# Designing a minibinder for 5-formyltetrahydrofolate cyclo-ligase

Our target is 5-formyltetrahydrofolate cyclo-ligase from *Candidatus* Pantoea edessiphila.

Target sequence: MNYHPVIKAKNISFFLSVDGEIDSSLAINNFWKQKKMVFLPVLDPNISGHLLFIEYKSQTNLVLNKFKILEPEINIYKSISLNKIDIMLVPLVAFDIKGNRLGLGGGFYDRTLNNWKRNNFLPIGIAYDFQLVNNLPNEKWDIPLPVIITPSKIWQW

Starting binder: MSTEERLELIKKMLEEAIKAAEEAGQEKAAAELREALKSPRAALEMLREWVDQYSMGQRSWSDIAPKVGHMIVEILPEAYKLFKQMEAEAAQ

In silico complex, binder last:
Amino acid sequence: MNYHPVIKAKNISFFLSVDGEIDSSLAINNFWKQKKMVFLPVLDPNISGHLLFIEYKSQTNLVLNKFKILEPEINIYKSISLNKIDIMLVPLVAFDIKGNRLGLGGGFYDRTLNNWKRNNFLPIGIAYDFQLVNNLPNEKWDIPLPVIITPSKIWQW
Amino acid sequence: MSTEERLELIKKMLEEAIKAAEEAGQEKAAAELREALKSPRAALEMLREWVDQYSMGQRSWSDIAPKVGHMIVEILPEAYKLFKQMEAEAAQ
């Protein structure tokens, strides 16, 4: 990926999907070769509905959480504060031409993204081209994304 | 649009997605979509589950034909609008 903010980033959060594992592994290995630190989301065991971000290395143990999503074993010494993350890759269900996204209603990422400008990280949505829809409601889609990358285009707002 | 009108829209969209899934040979997807069509409650429950699963990365798009995937992606925003309408009505 030749997107300049990604090239410059030092601390990047990712997410793993069941079918995206091969592509994620290649991107993560490249980032490790570039000396970037990679973090994965973990359900906060103390604060329901919130995420922690834990450093992911090749030796990191992965476990299934209650949603059947792989996450690193919790290690508070490997967690990162949001204000130290440079780029956060954000999963989404759908997006529209204005940058609105559909995600979980009271979703974990919506709470994380609430203060992204203050925390000074760039949230980037990763999606397939077919996830573009005509109009999402402009009600409280809590936090729209400034950047979405699909195979065919980099969407910026 | 009323809650009932949006539910009817979702049913029509499900019927089209089922047809597209069958034409694409995607029998697992077609079967799941048919379960949603059995009742308004089944539709609402499955679409809520799908929104959660896709938004958390638990469910993948990679084994879905792009046409079928797009049709599902168009249903999910309507389902979300329906959820919001029902919440607003219940808060009344």

The structures and binding effects we discuss all come from computation, and none is measured.

## 1. Candidate Y54S/Y80F

With Y54S/Y80F, predicted binding is weaker than for the starting design. The binder loses an aromatic ring in helix 3 and a hydroxyl in helix 4. Neither version docks reliably, so contacts cannot tell us why.

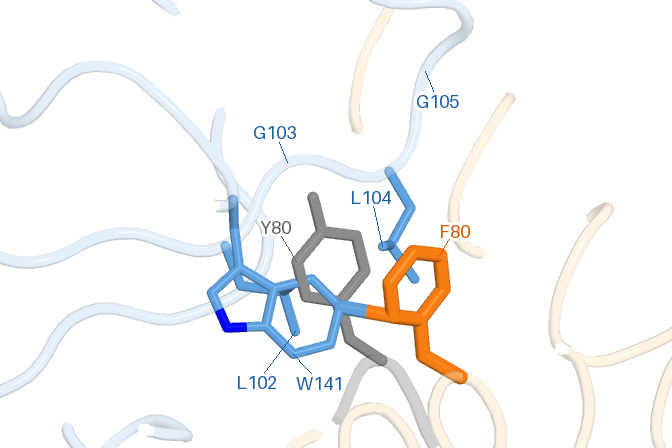
Y80F near target L102, L104 and W141, with the old side chain gray, the new one orange and target residues blue. These views use one predicted model apiece and draw its polar contacts as dashes; a bond that most other predictions lack is treated as absent in the text.

## 2. Candidate V73L/Y80S

V73L/Y80S weakens predicted binding. In helix 4, one hydrophobic side chain grows while a large aromatic gives way to a small polar one. The binder's placement remains uncertain, and we keep the starting design.

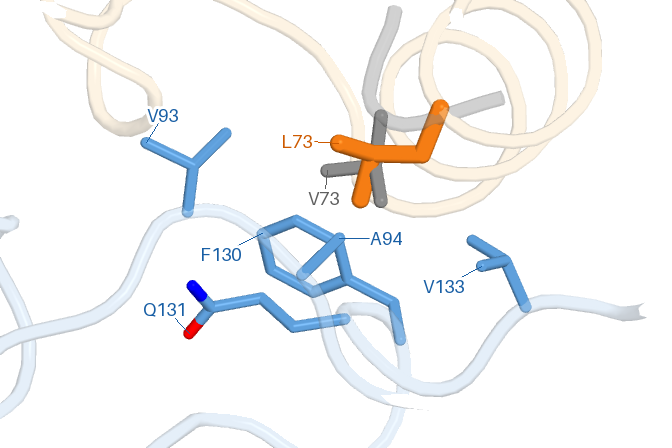
V73L with target A94, F130, Q131 and V133.

## 3. Candidate S60Y

S60Y leaves predicted binding about the same. Putting a bulky ring in the loop between helices 3 and 4 brings no dependable pose, and serine stays.

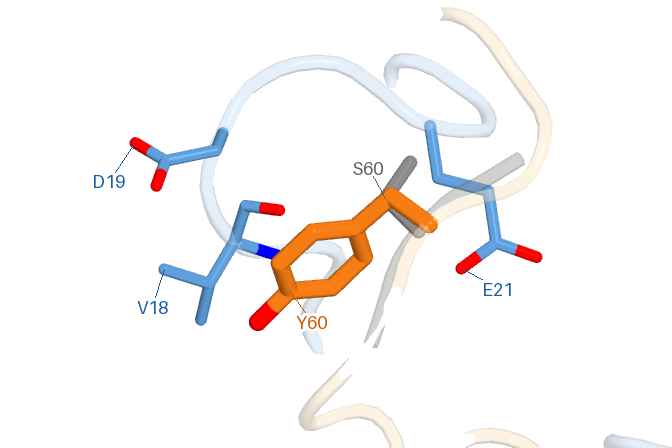
S60Y beside target V18, D19 and E21.

## 4. Candidate D63E/E74D

Predicted binding is weaker for D63E/E74D. Both changes preserve negative charge, lengthening a loop side chain and shortening one in helix 4. We have no trustworthy interface to explain the difference.

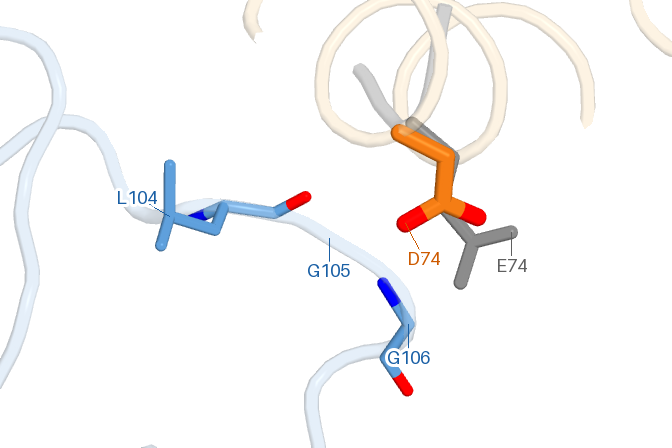
E74D near target L104, G105 and G106, with the old binder overlaid on the new pose.

## 5. Candidate Q26N/K81E

Q26N/K81E also gives weaker predicted binding. It shortens a loop amide and reverses a charge in helix 4, but with docking unresolved we cannot link either change to a target partner.

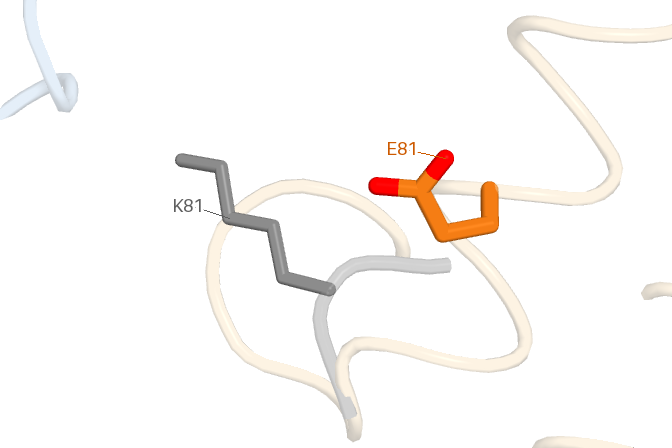
K81E, with the old binder overlaid on the new pose and no target residue near enough to draw.

## 6. Candidate D52E/G57P

For D52E/G57P, predicted binding weakens. An acid in helix 3 gets longer, and a flexible loop glycine becomes a rigid proline. That could restrict the loop, though the uncertain pose leaves this a guess.

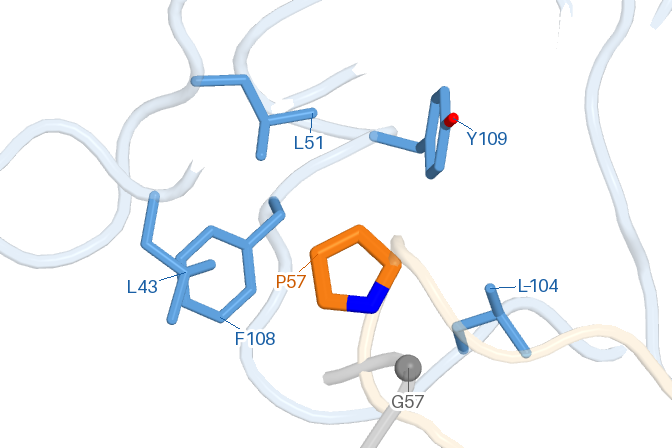
G57P near target L104, F108 and Y109, with the old binder overlaid on the new pose.

## 7. Candidate S62A/H70F

S62A/H70F is predicted to bind more weakly. Both changes remove side chains capable of hydrogen bonding, in the loop and in helix 4. Again, there are no reliable contacts to compare.

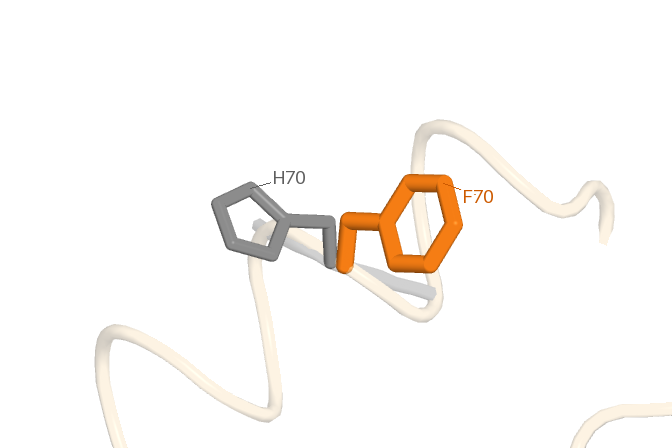
H70F, with the old binder overlaid on the new pose and no target residue in range.

## 8. Candidate G57Q/W61S

With G57Q/W61S, we get weaker predicted binding. The loop gains an amide side chain and gives up its large indole ring. Its position on the target is still unsettled, and the starting design remains the best design so far.

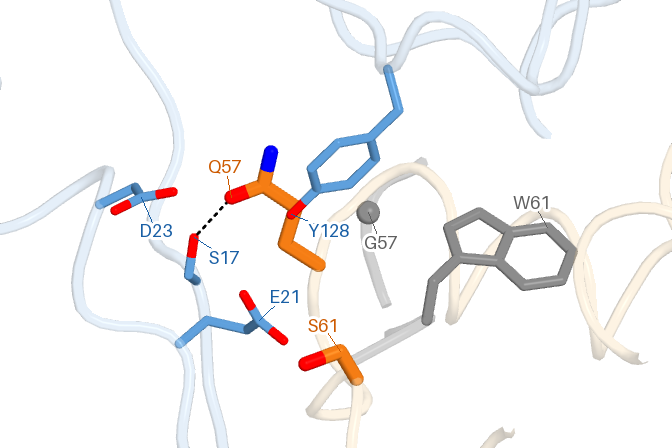
G57Q/W61S near target S17, E21, D23 and Y128, with the old binder overlaid on the new pose.

## 9. Candidate Y54M/K81L

Predicted binding is essentially unchanged by Y54M/K81L. A flexible methionine in helix 3 and a hydrophobic leucine in helix 4 do not settle the docking, and neither is carried forward.

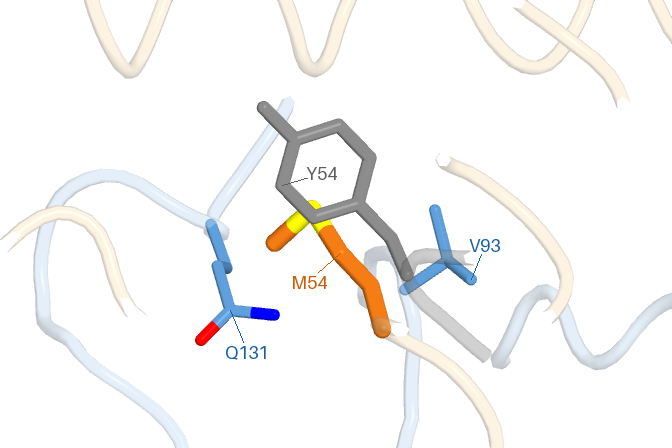
Y54M near target V93 and Q131.

## 10. Candidate P77A

P77A makes predicted binding much stronger. Where the proline version has no dependable pose, we can now place the binder, with A77 just brushing target L102 and L136.

Such light contact seems too little to explain the gain. Proline lacks the backbone NH that a helix uses for hydrogen bonding, so removing it probably lets helix 4 take a shape that suits the target. This becomes the best design so far.

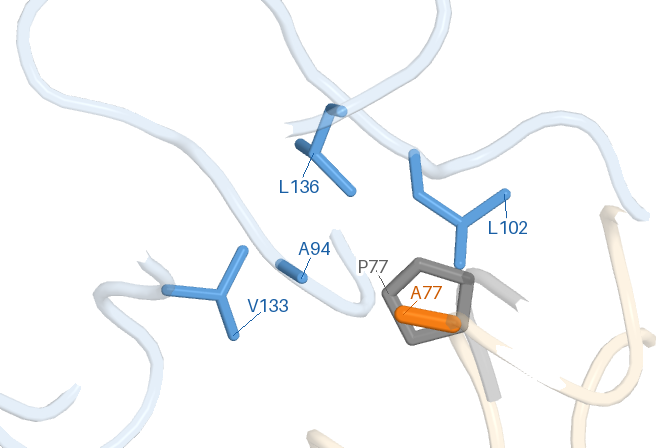
P77A with target A94, L102, V133 and L136.

## 11. Candidate Y54R/E74N

Against the P77A design, Y54R/E74N has weaker predicted binding. In helix 3, Y54 grazes target P91, L92 and V93, whereas arginine finds no lasting partner. In helix 4, E74 rests against target V133, which the shorter asparagine only skims.

Binder S55, M56 and W61 also lose contact with target G103, Y109 and Q131, respectively. A charge may suit the nonpolar patch by position 54 poorly, but we cannot separate the two changes. Both are dropped.

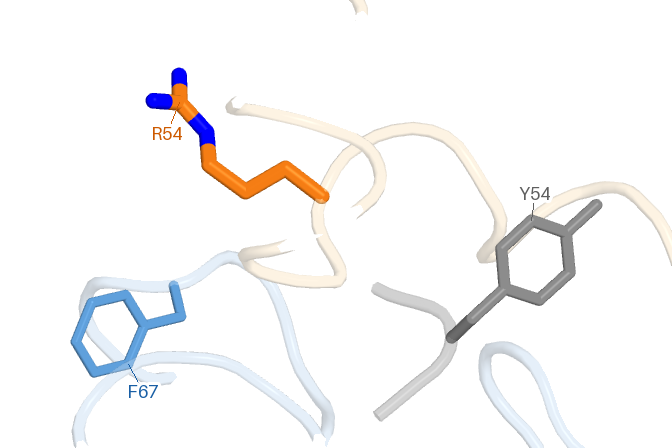
Y54R near target F67, with the old binder overlaid on the new pose.

## 12. Candidate A42K/A77V

Predicted binding is stronger with A42K/A77V. Position 42, in helix 3, makes no persistent target contact as either residue. At position 77, alanine's glancing touch becomes firm packing of valine against target L136, although binder E74 loses its packing with target V133.

A larger hydrophobic side chain plausibly fits this surface better, but an indirect effect of K42 remains possible. We carry both forward.

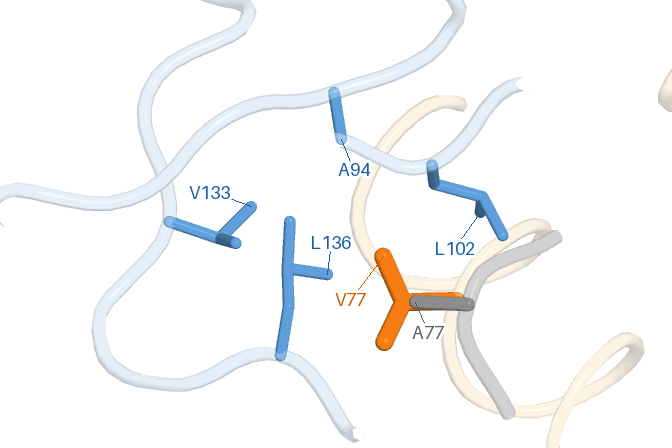
A77V with target A94, L102, V133 and L136.

## 13. Candidate V51R/G69Q

V51R/G69Q strengthens predicted binding. In helix 3, V51 only grazes target V93, while arginine lies against target L102 and hydrogen bonds to the backbone of G103. This suits a side chain with a nonpolar stem and a hydrogen-donating tip. In helix 4, glutamine leans on target F130, which glycine hardly reaches.

The neighbors adjust too. Binder D52 gains packing with target L104 and a hydrogen bond to the G105 backbone, while binder S55 loses its bond to G105 and settles against L92. Binder W61 and L76 lose their packing on target Q131 and V93, respectively. Either change could contribute, and both join the best design so far.

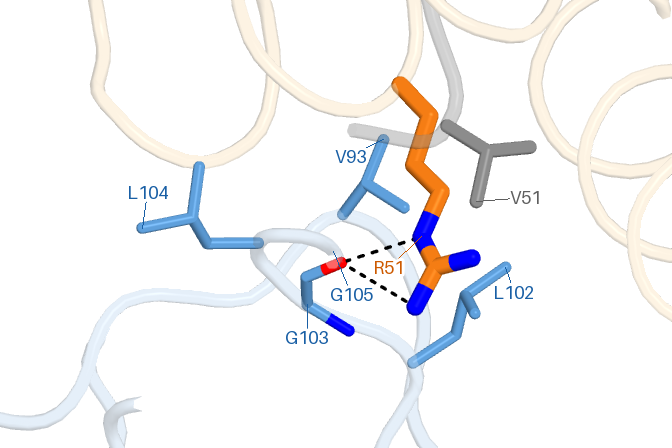
V51R with target V93, L102, G103, L104 and G105.

## 14. Candidate S55H/E74D

With S55H/E74D, predicted binding is far weaker. S55, in helix 3, nestles against target L92, V93 and G103 and hydrogen bonds to the L104 backbone. Histidine bonds to the P91 backbone instead and extends its packing to P91, L104 and Y109. Position 74 only skims target V133 with either acid.

Despite new packing from binder H70 and L76, the bonds from binder R51 and D52 to the target backbone disappear, as does M56's contact with target P91. Histidine may be wedging this region apart, though D74 could share responsibility. We keep neither.

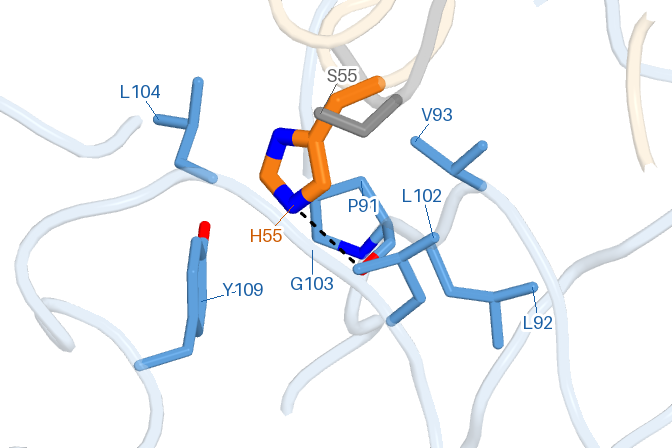
S55H with target P91, L92, V93, G103, L104 and Y109.

## 15. Candidate W61R

W61R leads to much weaker predicted binding. This loop tryptophan lies against target Y128 and F130, and its backbone hydrogen bonds to target D19. Arginine retains only a faint contact with D19, despite their opposite charges.

Binder S55 and L76 gain some packing, but R51 loses its hold on target L102 and G103, and D52 its bond to G105. The indole probably anchors the loop on the aromatic patch and helps position helix 3. Tryptophan stays.

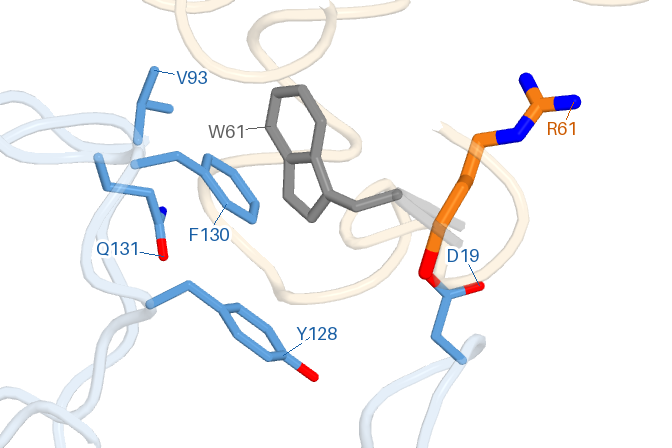
W61R with target D19, Y128, F130 and Q131.

## 16. Candidate R51F

Predicted binding comes out weaker for R51F. Phenylalanine covers target V93, L102 and G103, but cannot replace arginine's hydrogen bond to the G103 backbone. Binder D52 loses its bond to target G105, and S55 shifts from L92 and V93 toward L104.

New contacts from binder M56 to target Y109 and from Q58 to the target L70 backbone evidently do not compensate. This site seems to reward a hydrogen bond donor over extra hydrophobic surface, and we keep arginine.

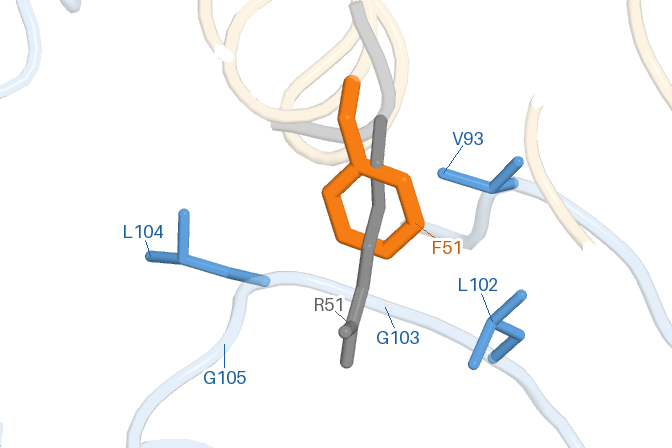
R51F with target V93, L102, G103, L104 and G105.

## What the predictions favor

The best design overall is candidate 13, carrying A42K/V51R/G69Q/P77V relative to the start. Its interface is confidently modelled, and its predicted binding is far stronger.

Final binder: MSTEERLELIKKMLEEAIKAAEEAGQEKAAAELREALKSPRKALEMLREWRDQYSMGQRSWSDIAPKVQHMIVEILVEAYKLFKQMEAEAAQ

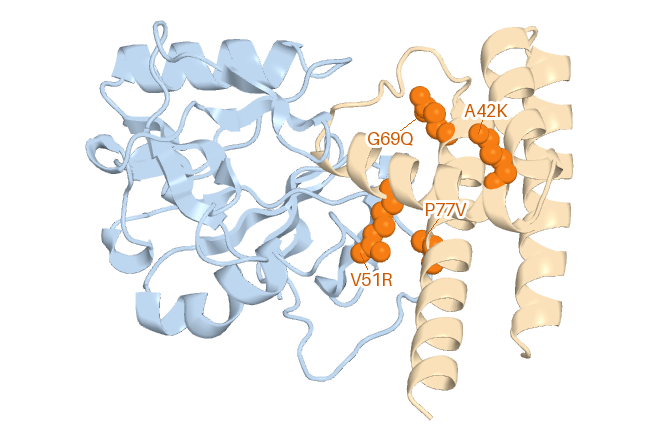
The final complex, with the target pale blue, the binder pale orange and side chains that differ from the start as orange spheres.

In helix 3, the predictions favor polar side chains that bond to the target backbone: a long donor at R51 for G103, D52 for G105, and a small S55 for L104. Beside them, hydrophobic M56 meets target I69, P91 and L104.

In the loop, they favor the large aromatic W61 against target Y128 and F130. Binder G57 and Q58 hydrogen bond to the backbone of target V18 and L16, and S60 bonds to D19.

Along helix 4, they favor a compact hydrophobic residue at 77, with valine meeting target V133 and L136. Binder Q69, H70 and V73 gather around target F130, Y80 lies against L102 and P137, and K81 and K84 touch P137 and E139, respectively. These supporting contacts describe the model, and their individual value is untested.

The predictions argue against proline at 77, arginine at 61 and phenylalanine at 51. Less certainly, since these come from paired changes, they discourage bulk at 55 and a positive charge at 54. Above all, they favor preserving the aromatic anchor and the backbone hydrogen bonds over simply adding contact surface.